# Mutating a nanobody against an archaeal PIN domain

Our target was a PIN domain-containing protein from Archaea.

Target sequence: MIEFVLDSYAIIEFLKGNKKFEKYFDEGKSVTTKLQMAEVYFNVLRDFGELMAEYDYDSLIGFEHPLSDETIKGAMRKRLELKQKGKDISYADAIGYQLSLDLKAKFITGDNEFRDLENVIFIK

Starting nanobody, numbered sequentially along the chain: EVQLVESGGGLVQPGGSLRLSCAASGRTENIKFMGWYRQAPGKGRELVAGILTSTGYTGYADSVKGRFTISRDNAKNTLYLQMNSLRPEDTAVYYCAFSDGLFLGEASDDNDYWGQGTLVTVSS

Modelled complex:
């Protein structure tokens, strides 16, 4: 059963050696989406180069959860709802968060915009 | 479980060529990455070239693209680095490394296997 949805911050901090995130990197329990994978690829490519970005992306394939049209549309409705409440979250975070709600899994994030939302494990 | 022994280093004039070999022994069936790193005196270790075993992707640091070629011989369990058009800045200890870790680099530290290194000196 999927327990966690990882945002890109969690993945990047784990790559940097932050042990607070270590327990969330189990392919049987944790997922992410292509959007988070794209953000991670960009960050690793920028900071460490193409070979490391290719390796790390390849490892993330095992964590990928496919995105349904319903999840994408629900994420955009949630993003609009949160924006109307004064929260400014990215498309990728909205999709990851909505996926966590759809799977009844916790959204692992370091973004303060999510700190007081349901279904979130906030890790700085 | 995996042991790596590098060979082929030496002194060469600028513009010359060397071929490094890395003989692997032990259980290599779970290896996801095979590559060469180098460390110049007083500098940090840098990734030079690598192969992702899952996809066959080969990648090179920008500083060596077009001059170095990584290859492997699965029958001999040996990794090679052909180094052409050598420059003084290529002077370093070259290390062969294999990895079965989730991510490459600092986050995957316990799953890396290293050789002892072979010295390449490019000097007139």

All the structures and binding outcomes here were computer predictions, not measurements.

## K32R

We began in the binder's CDR1, where K32 made a hydrogen bond to target S59. Against the target, K32R made for an essentially unchanged binder in the prediction. The arginine kept that bond, leaned against target Y55 and formed a salt bridge with target D58. These additions brought no clear benefit, perhaps because pairing surface charges means giving up favorable interactions with water. The starting sequence remained our working design.

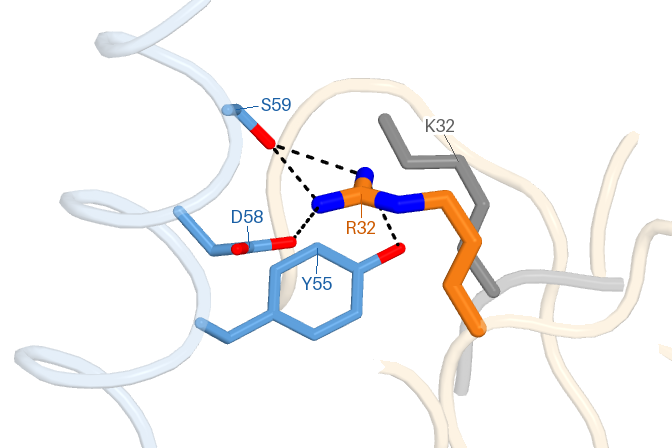
K32R beside target Y55, D58 and S59, with the old side chain in gray, the new one in orange and target residues in blue. Each close-up shows one of several predicted models, with close polar atoms joined by dashes; only those that persist from model to model count as bonds in the text.

## G50E and Y57F

Next came two mutations in CDR2. Binder G50 only grazed target L51, while binder Y57 lay against target E50, L51 and E54 and hydrogen-bonded to that E50. The predicted effect of G50E with Y57F on binding was detrimental, and we kept neither. The variant could not be placed reliably on the target. A new carboxylate near an acidic helix might have been repelled, or the tyrosine hydroxyl might have been missed; this pair alone could not tell us which.

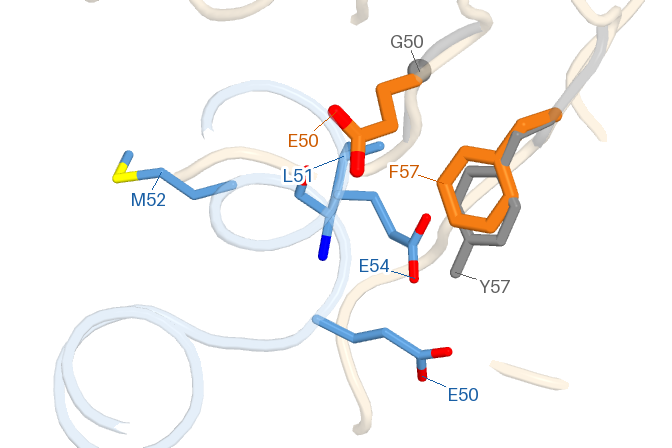
G50E and Y57F laid onto the earlier design's pose, near target E50, L51, M52 and E54.

## F33S and S99M

In the binder's CDR1, F33 rested on target L51 and Y55, and in CDR3, S99 just brushed Y55. It seemed from the prediction that the F33S and S99M variant bound less strongly than the working design. Its binding geometry was uncertain. Serine would supply little of an aromatic ring's nonpolar surface, and methionine might have crowded the same area, so either could have been responsible.

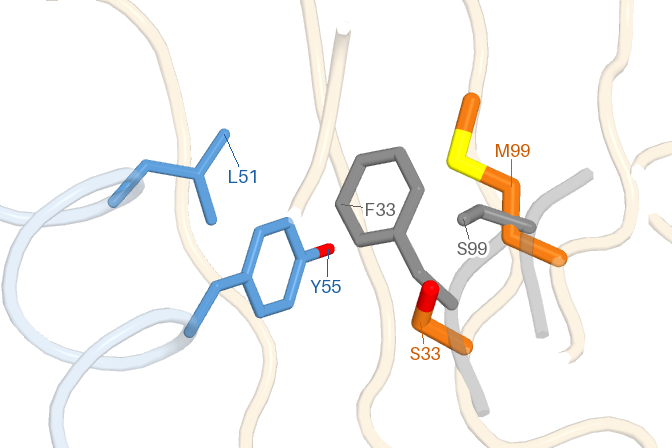
F33S and S99M, shown with target L51 and Y55.

## L104F and G105T

Further along CDR3, L104 contacted target Y55 and hydrogen-bonded through its backbone to target D56, while G105 had no consistent partner. The modelled interface after L104F and G105T was plausibly more stable, and the pair entered the working design. F104 preserved the leucine's contacts and also reached target M52, and T105 lightly touched target L15. Broader hydrophobic coverage was a reasonable explanation, though threonine could also have stiffened the loop, and we could not divide the credit.

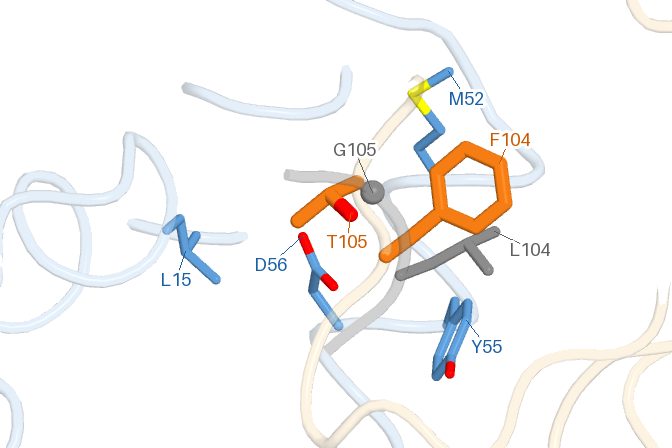
L104F and G105T among target L15, M52, Y55 and D56.

## L52M and Y57R

Back in CDR2, binder L52 sat against target L51, E54 and Y55, and binder Y57 covered target E50, L51 and E54. L52M with Y57R made for a much worse predicted binder, with no dependable structure for the complex. Arginine might look attractive beside two glutamates, but the tyrosine ring had also covered a leucine. Trading that ring and a branched side chain for two flexible ones may have loosened the fit.

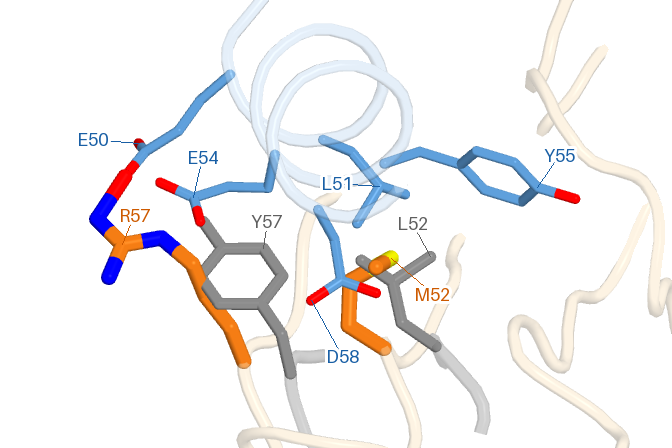
Binder mutations L52M and Y57R, with target E50, L51, E54, Y55 and D58.

## S99L and F104V

This variant changed two CDR3 residues: S99, at the fringe of target Y55, and F104, which lay on target M52 and Y55. The computed effect of S99L with F104V on binding was strongly detrimental. No convincing arrangement emerged. Valine was probably too short to cover what phenylalanine had covered, and leucine may have been too bulky at position 99, as we had suspected of methionine.

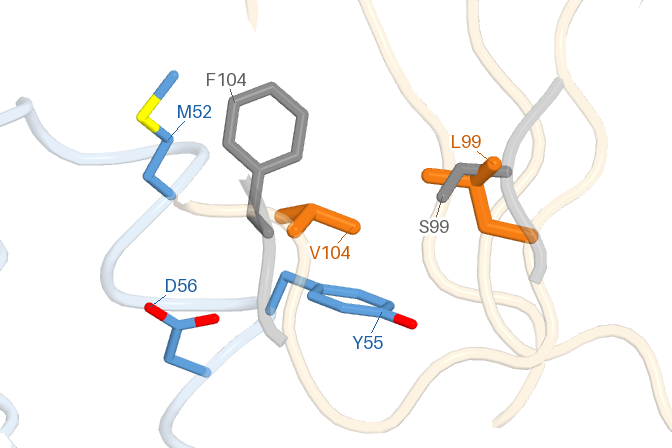
S99L and F104V near target M52, Y55 and D56.

## Y57F and F103P

Here Y57F, beside target E50, L51 and E54, was paired with F103P in CDR3. Binder F103 had nestled among target F14, L15, F25, D56, S59 and L60. This variant appeared to bind far less strongly than the working design in the prediction, and its position on the target was unresolved. Proline was the likelier culprit, since it would remove a ring from a largely hydrophobic pocket and constrain the backbone between two hydrogen-bonding neighbors.

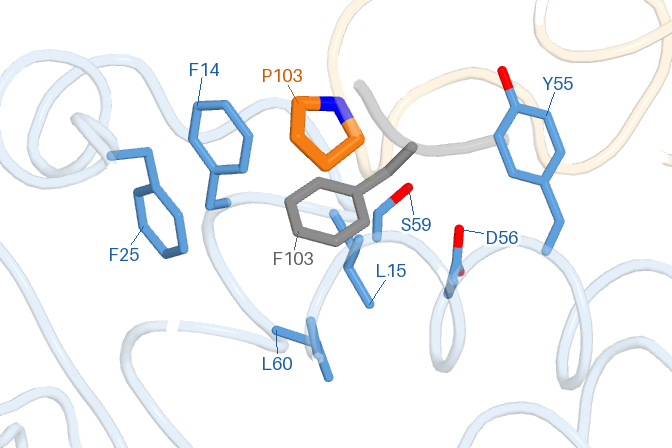
F103P laid onto the earlier design's pose, amid target F14, L15, F25, D56, S59 and L60.

## G50N and T105I

Both of these binder positions made only glancing contact, G50 with target L51 and T105 with target L15. After G50N and T105I, the modelled interface was plausibly much less stable. We had no trustworthy contacts to inspect. Asparagine may have needed room that glycine did not, or the loop may have tolerated isoleucine poorly in place of a smaller, polar threonine.

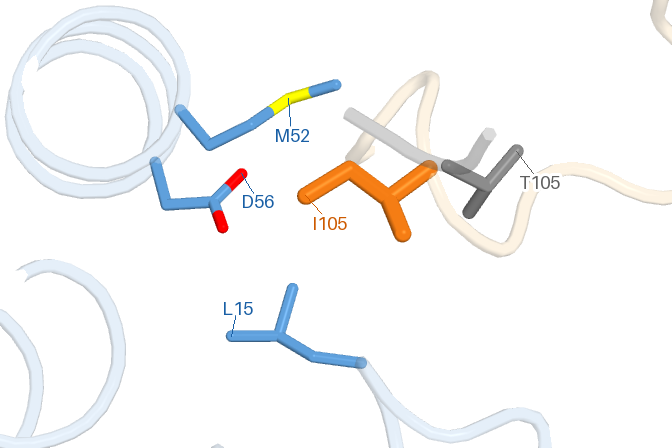
T105I, shown with target L15, M52 and D56.

## G50R

Then binder G50, at the edge of target L51, was mutated alone. G50R made for a far worse binder in the prediction. Again the complex had no well-defined geometry, but this time we could assign the loss to one position. Acidic, neutral and basic replacements had now all appeared in poorer variants, which suggested a shortage of space, or a backbone that needed glycine, more than a problem of charge.

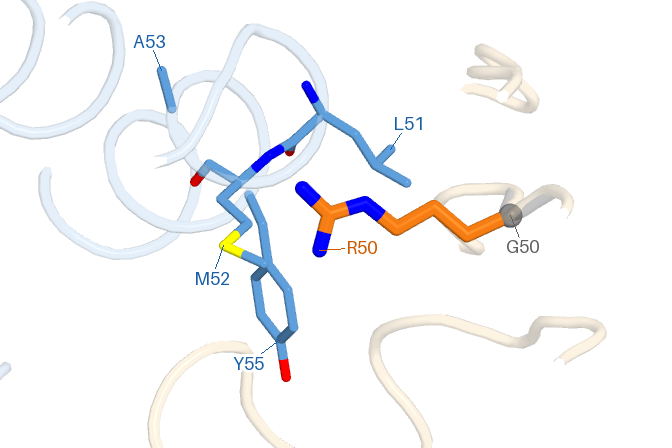
G50R laid onto the earlier design's pose, next to target L51, M52, A53 and Y55.

## F104W

In CDR3, F104 lay across target M52 and Y55, with its backbone bonded to target D56. The predicted effect of F104W on binding was favorable, and tryptophan joined the working design.

W104 retained those contacts and extended to target F48. Nearby, binder E106 gained a backbone-to-backbone hydrogen bond with target L15 and a contact with target K16, while binder L102 settled against target S59. The larger indole ring probably covered this aromatic and methionine surface more fully, and may have helped seat the rest of the loop.

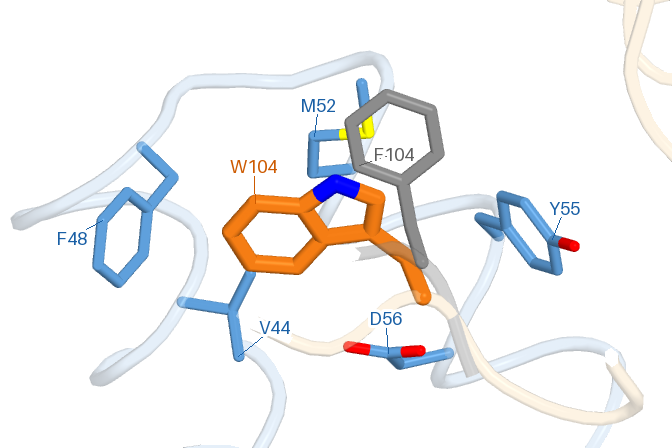
F104W with target V44, F48, M52, Y55 and D56.

## Y57F and G101R

Binder Y57 still lay along target E50, L51 and E54, hydrogen-bonded to the first of them, and G101 in CDR3 made a backbone hydrogen bond to target Y55. It seemed from the prediction that the Y57F and G101R variant bound more strongly than the working design, so we carried both mutations forward.

F57 kept the packing but lost the hydrogen bond, and R101 showed only the backbone bond that glycine had made. The contacts did not explain the gain, and neither mutation was tested alone. We did learn that the hydroxyl was dispensable in this setting, which shifted suspicion toward the earlier partners of Y57F, namely G50E and F103P.

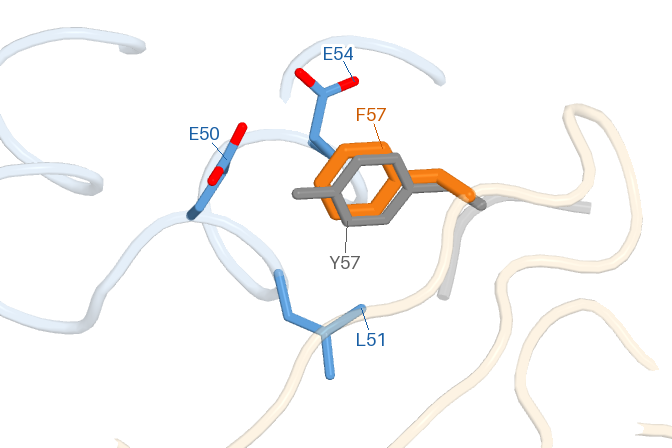
Y57F alongside target E50, L51 and E54.

## G50V

We returned to binder G50 and its faint contact with target L51. The computed interface after G50V was plausibly far less stable. Valine did press against L51, as did binder framework residue L47, and binder S99 and L102 gained contacts with target Y55 and F63, respectively. However, binder F33 lost target L51, binder F57 lost target E50, and binder K32 lost its hydrogen bond to target S59. Even a modest side chain here apparently shifted the surrounding interface, at a cost the new contacts did not repay.

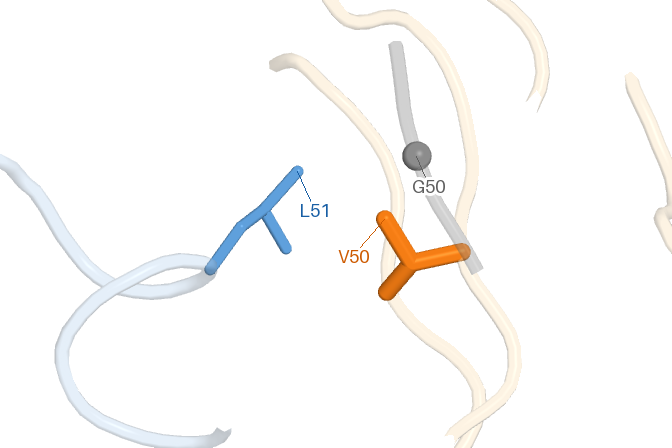
G50V next to target L51.

## S54R

In CDR2, S54 made a hydrogen bond to target D58. S54R made for a binder of about the same predicted strength, so serine stayed. The arginine formed a salt bridge with D58, and binder L102 picked up target F63. As with K32R, offering an arginine to this aspartate achieved little, possibly because desolvating and ordering a long side chain offset the attraction.

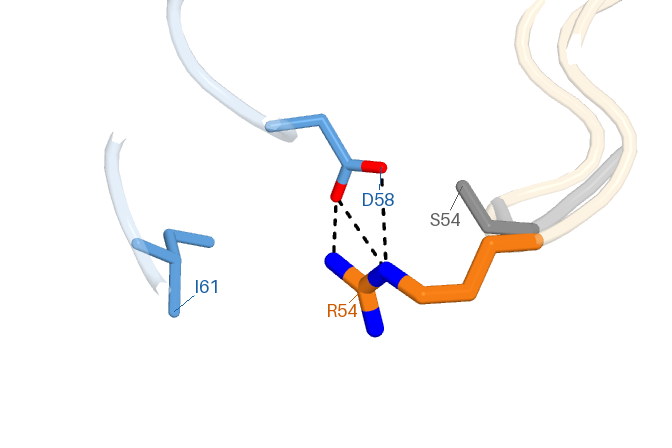
S54R near target D58 and I61.

## S54R and W104F

The same mutation opposite target D58 was then combined with W104F, replacing the tryptophan that spanned target F48, M52 and Y55. The effect of the pair on predicted binding was detrimental. R54 packed against D58 and formed its salt bridge, but binder K32 lost its own bridge to that residue. F104 fell short of F48, and binder E106 let go of target L15 and K16. Since S54R alone had been neutral, the smaller ring was the likely cause.

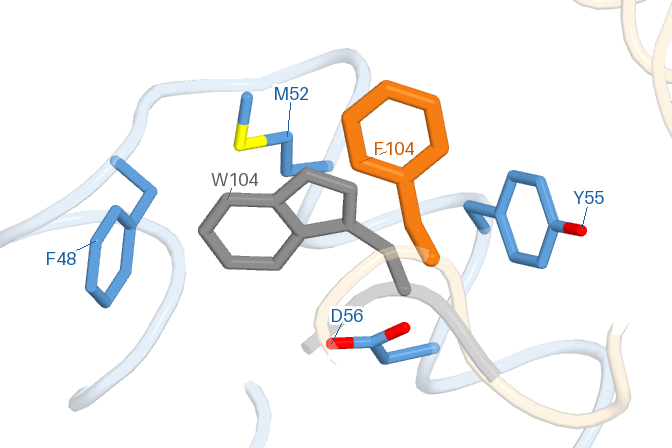
W104F in the double mutant, with target F48, M52, Y55 and D56.

## W104F

Next, W104F came by itself, again opposite target F48, M52 and Y55. This variant seemed, by computation, to bind far less strongly than the working design. Phenylalanine held on to M52, Y55 and the backbone bond to target D56, but lost F48. Binder E106 also lost target K16, although binder L102 gained target F63. This supported the idea that tryptophan's reach mattered. The penalty was larger than with S54R present, a difference the contacts did not clearly explain.

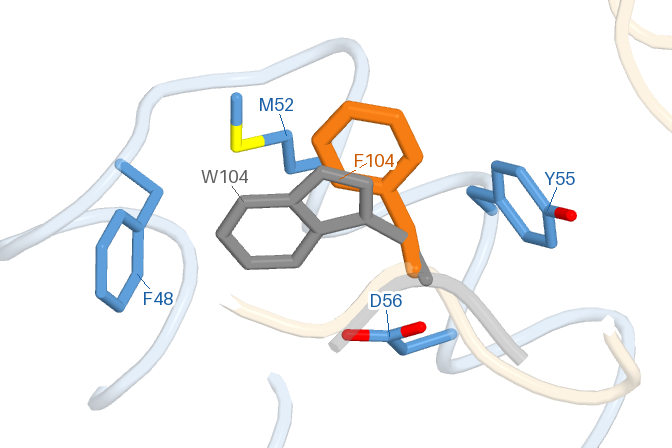
W104F alone, with target F48, M52, Y55 and D56.

## F57H and F103Q

Two binder rings changed together here: F57, on target E50, L51 and E54, and F103, in the pocket lined by target F14, L15, F25, L60 and F63. After F57H and F103Q, the modelled interface was plausibly much less stable, and no reliable binding mode was found. Burying a polar amide among those nonpolar residues would probably be costly, though histidine may also have weakened the CDR2 contact.

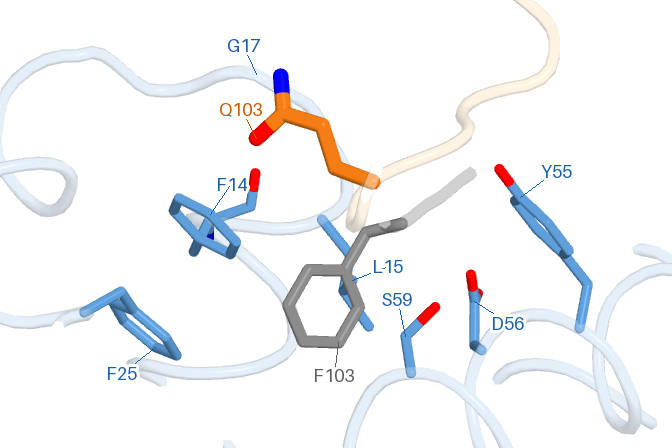
F103Q amid target F14, L15, G17, F25, Y55, D56 and S59.

## W104F and A107D

In CDR3, W104 covered target F48, M52 and Y55, and A107 rested against target G17. W104F with A107D made for a much worse predicted binder. The F48 contact disappeared again and D107 found no lasting partner, although binder L102 gained target F63. Because W104F alone had caused a large drop, we could not say whether the aspartate added to it.

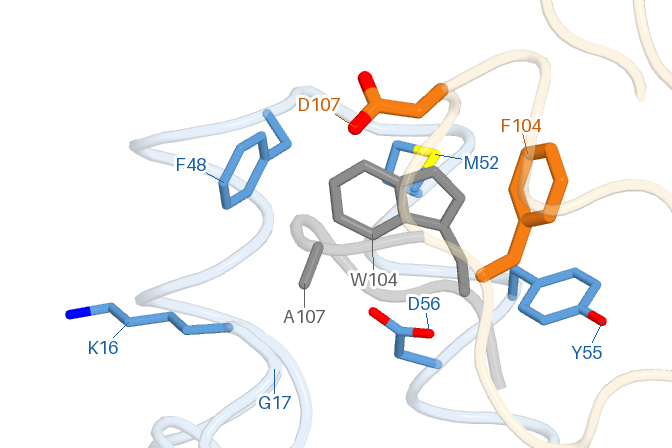
W104F and A107D with target K16, G17, F48, M52, Y55 and D56.

## L104W, G105T, Y57F and G101R together

The best design overall was the working design reached with Y57F and G101R, which already carried W104 and T105. It was predicted to bind far better than the starting nanobody, with a confidently modelled interface.

Final sequence: EVQLVESGGGLVQPGGSLRLSCAASGRTENIKFMGWYRQAPGKGRELVAGILTSTGFTGYADSVKGRFTISRDNAKNTLYLQMNSLRPEDTAVYYCAFSDRLFWTEASDDNDYWGQGTLVTVSS

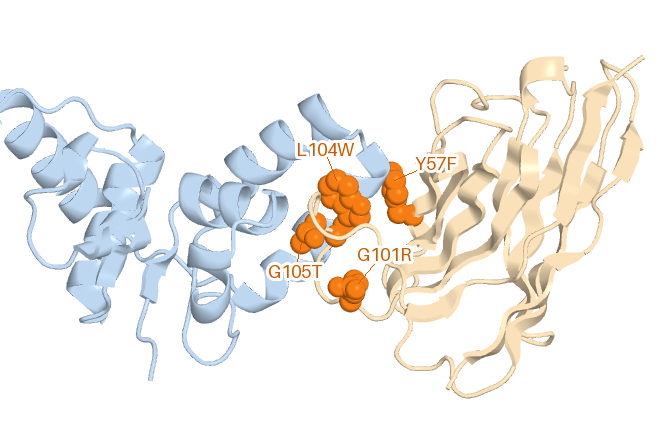
The whole final complex, with the target in pale blue, the binder in pale orange and the side chains that differ from the start as orange spheres.

So what did this target want from a binder? Above all, the predictions favored two large aromatic residues in CDR3. F103 occupied the hydrophobic pocket around target F14, L15, F25, L60 and F63, and W104 covered target F48, M52 and Y55. Tryptophan's advantage over phenylalanine was especially well supported, having been tested alone in both directions. Around these rings, the backbones of binder residues 101, 102, 104 and 106 hydrogen-bonded to target Y55, S59, D56 and L15, respectively.

The favored design also kept hydrophobic side chains at binder F33, L52 and F57, along the target helix bearing E50, L51, E54 and Y55. Near target D58 and S59, the binder's polar K32 and S54 were sufficient, and arginine at either position offered no clear predicted gain.

The predictions argued against replacing binder G50 or shrinking W104. More tentatively, because these mutations came in pairs, they disfavored proline or glutamine at binder position 103, polar replacements for the rings at 33 and 57, and added bulk at 99.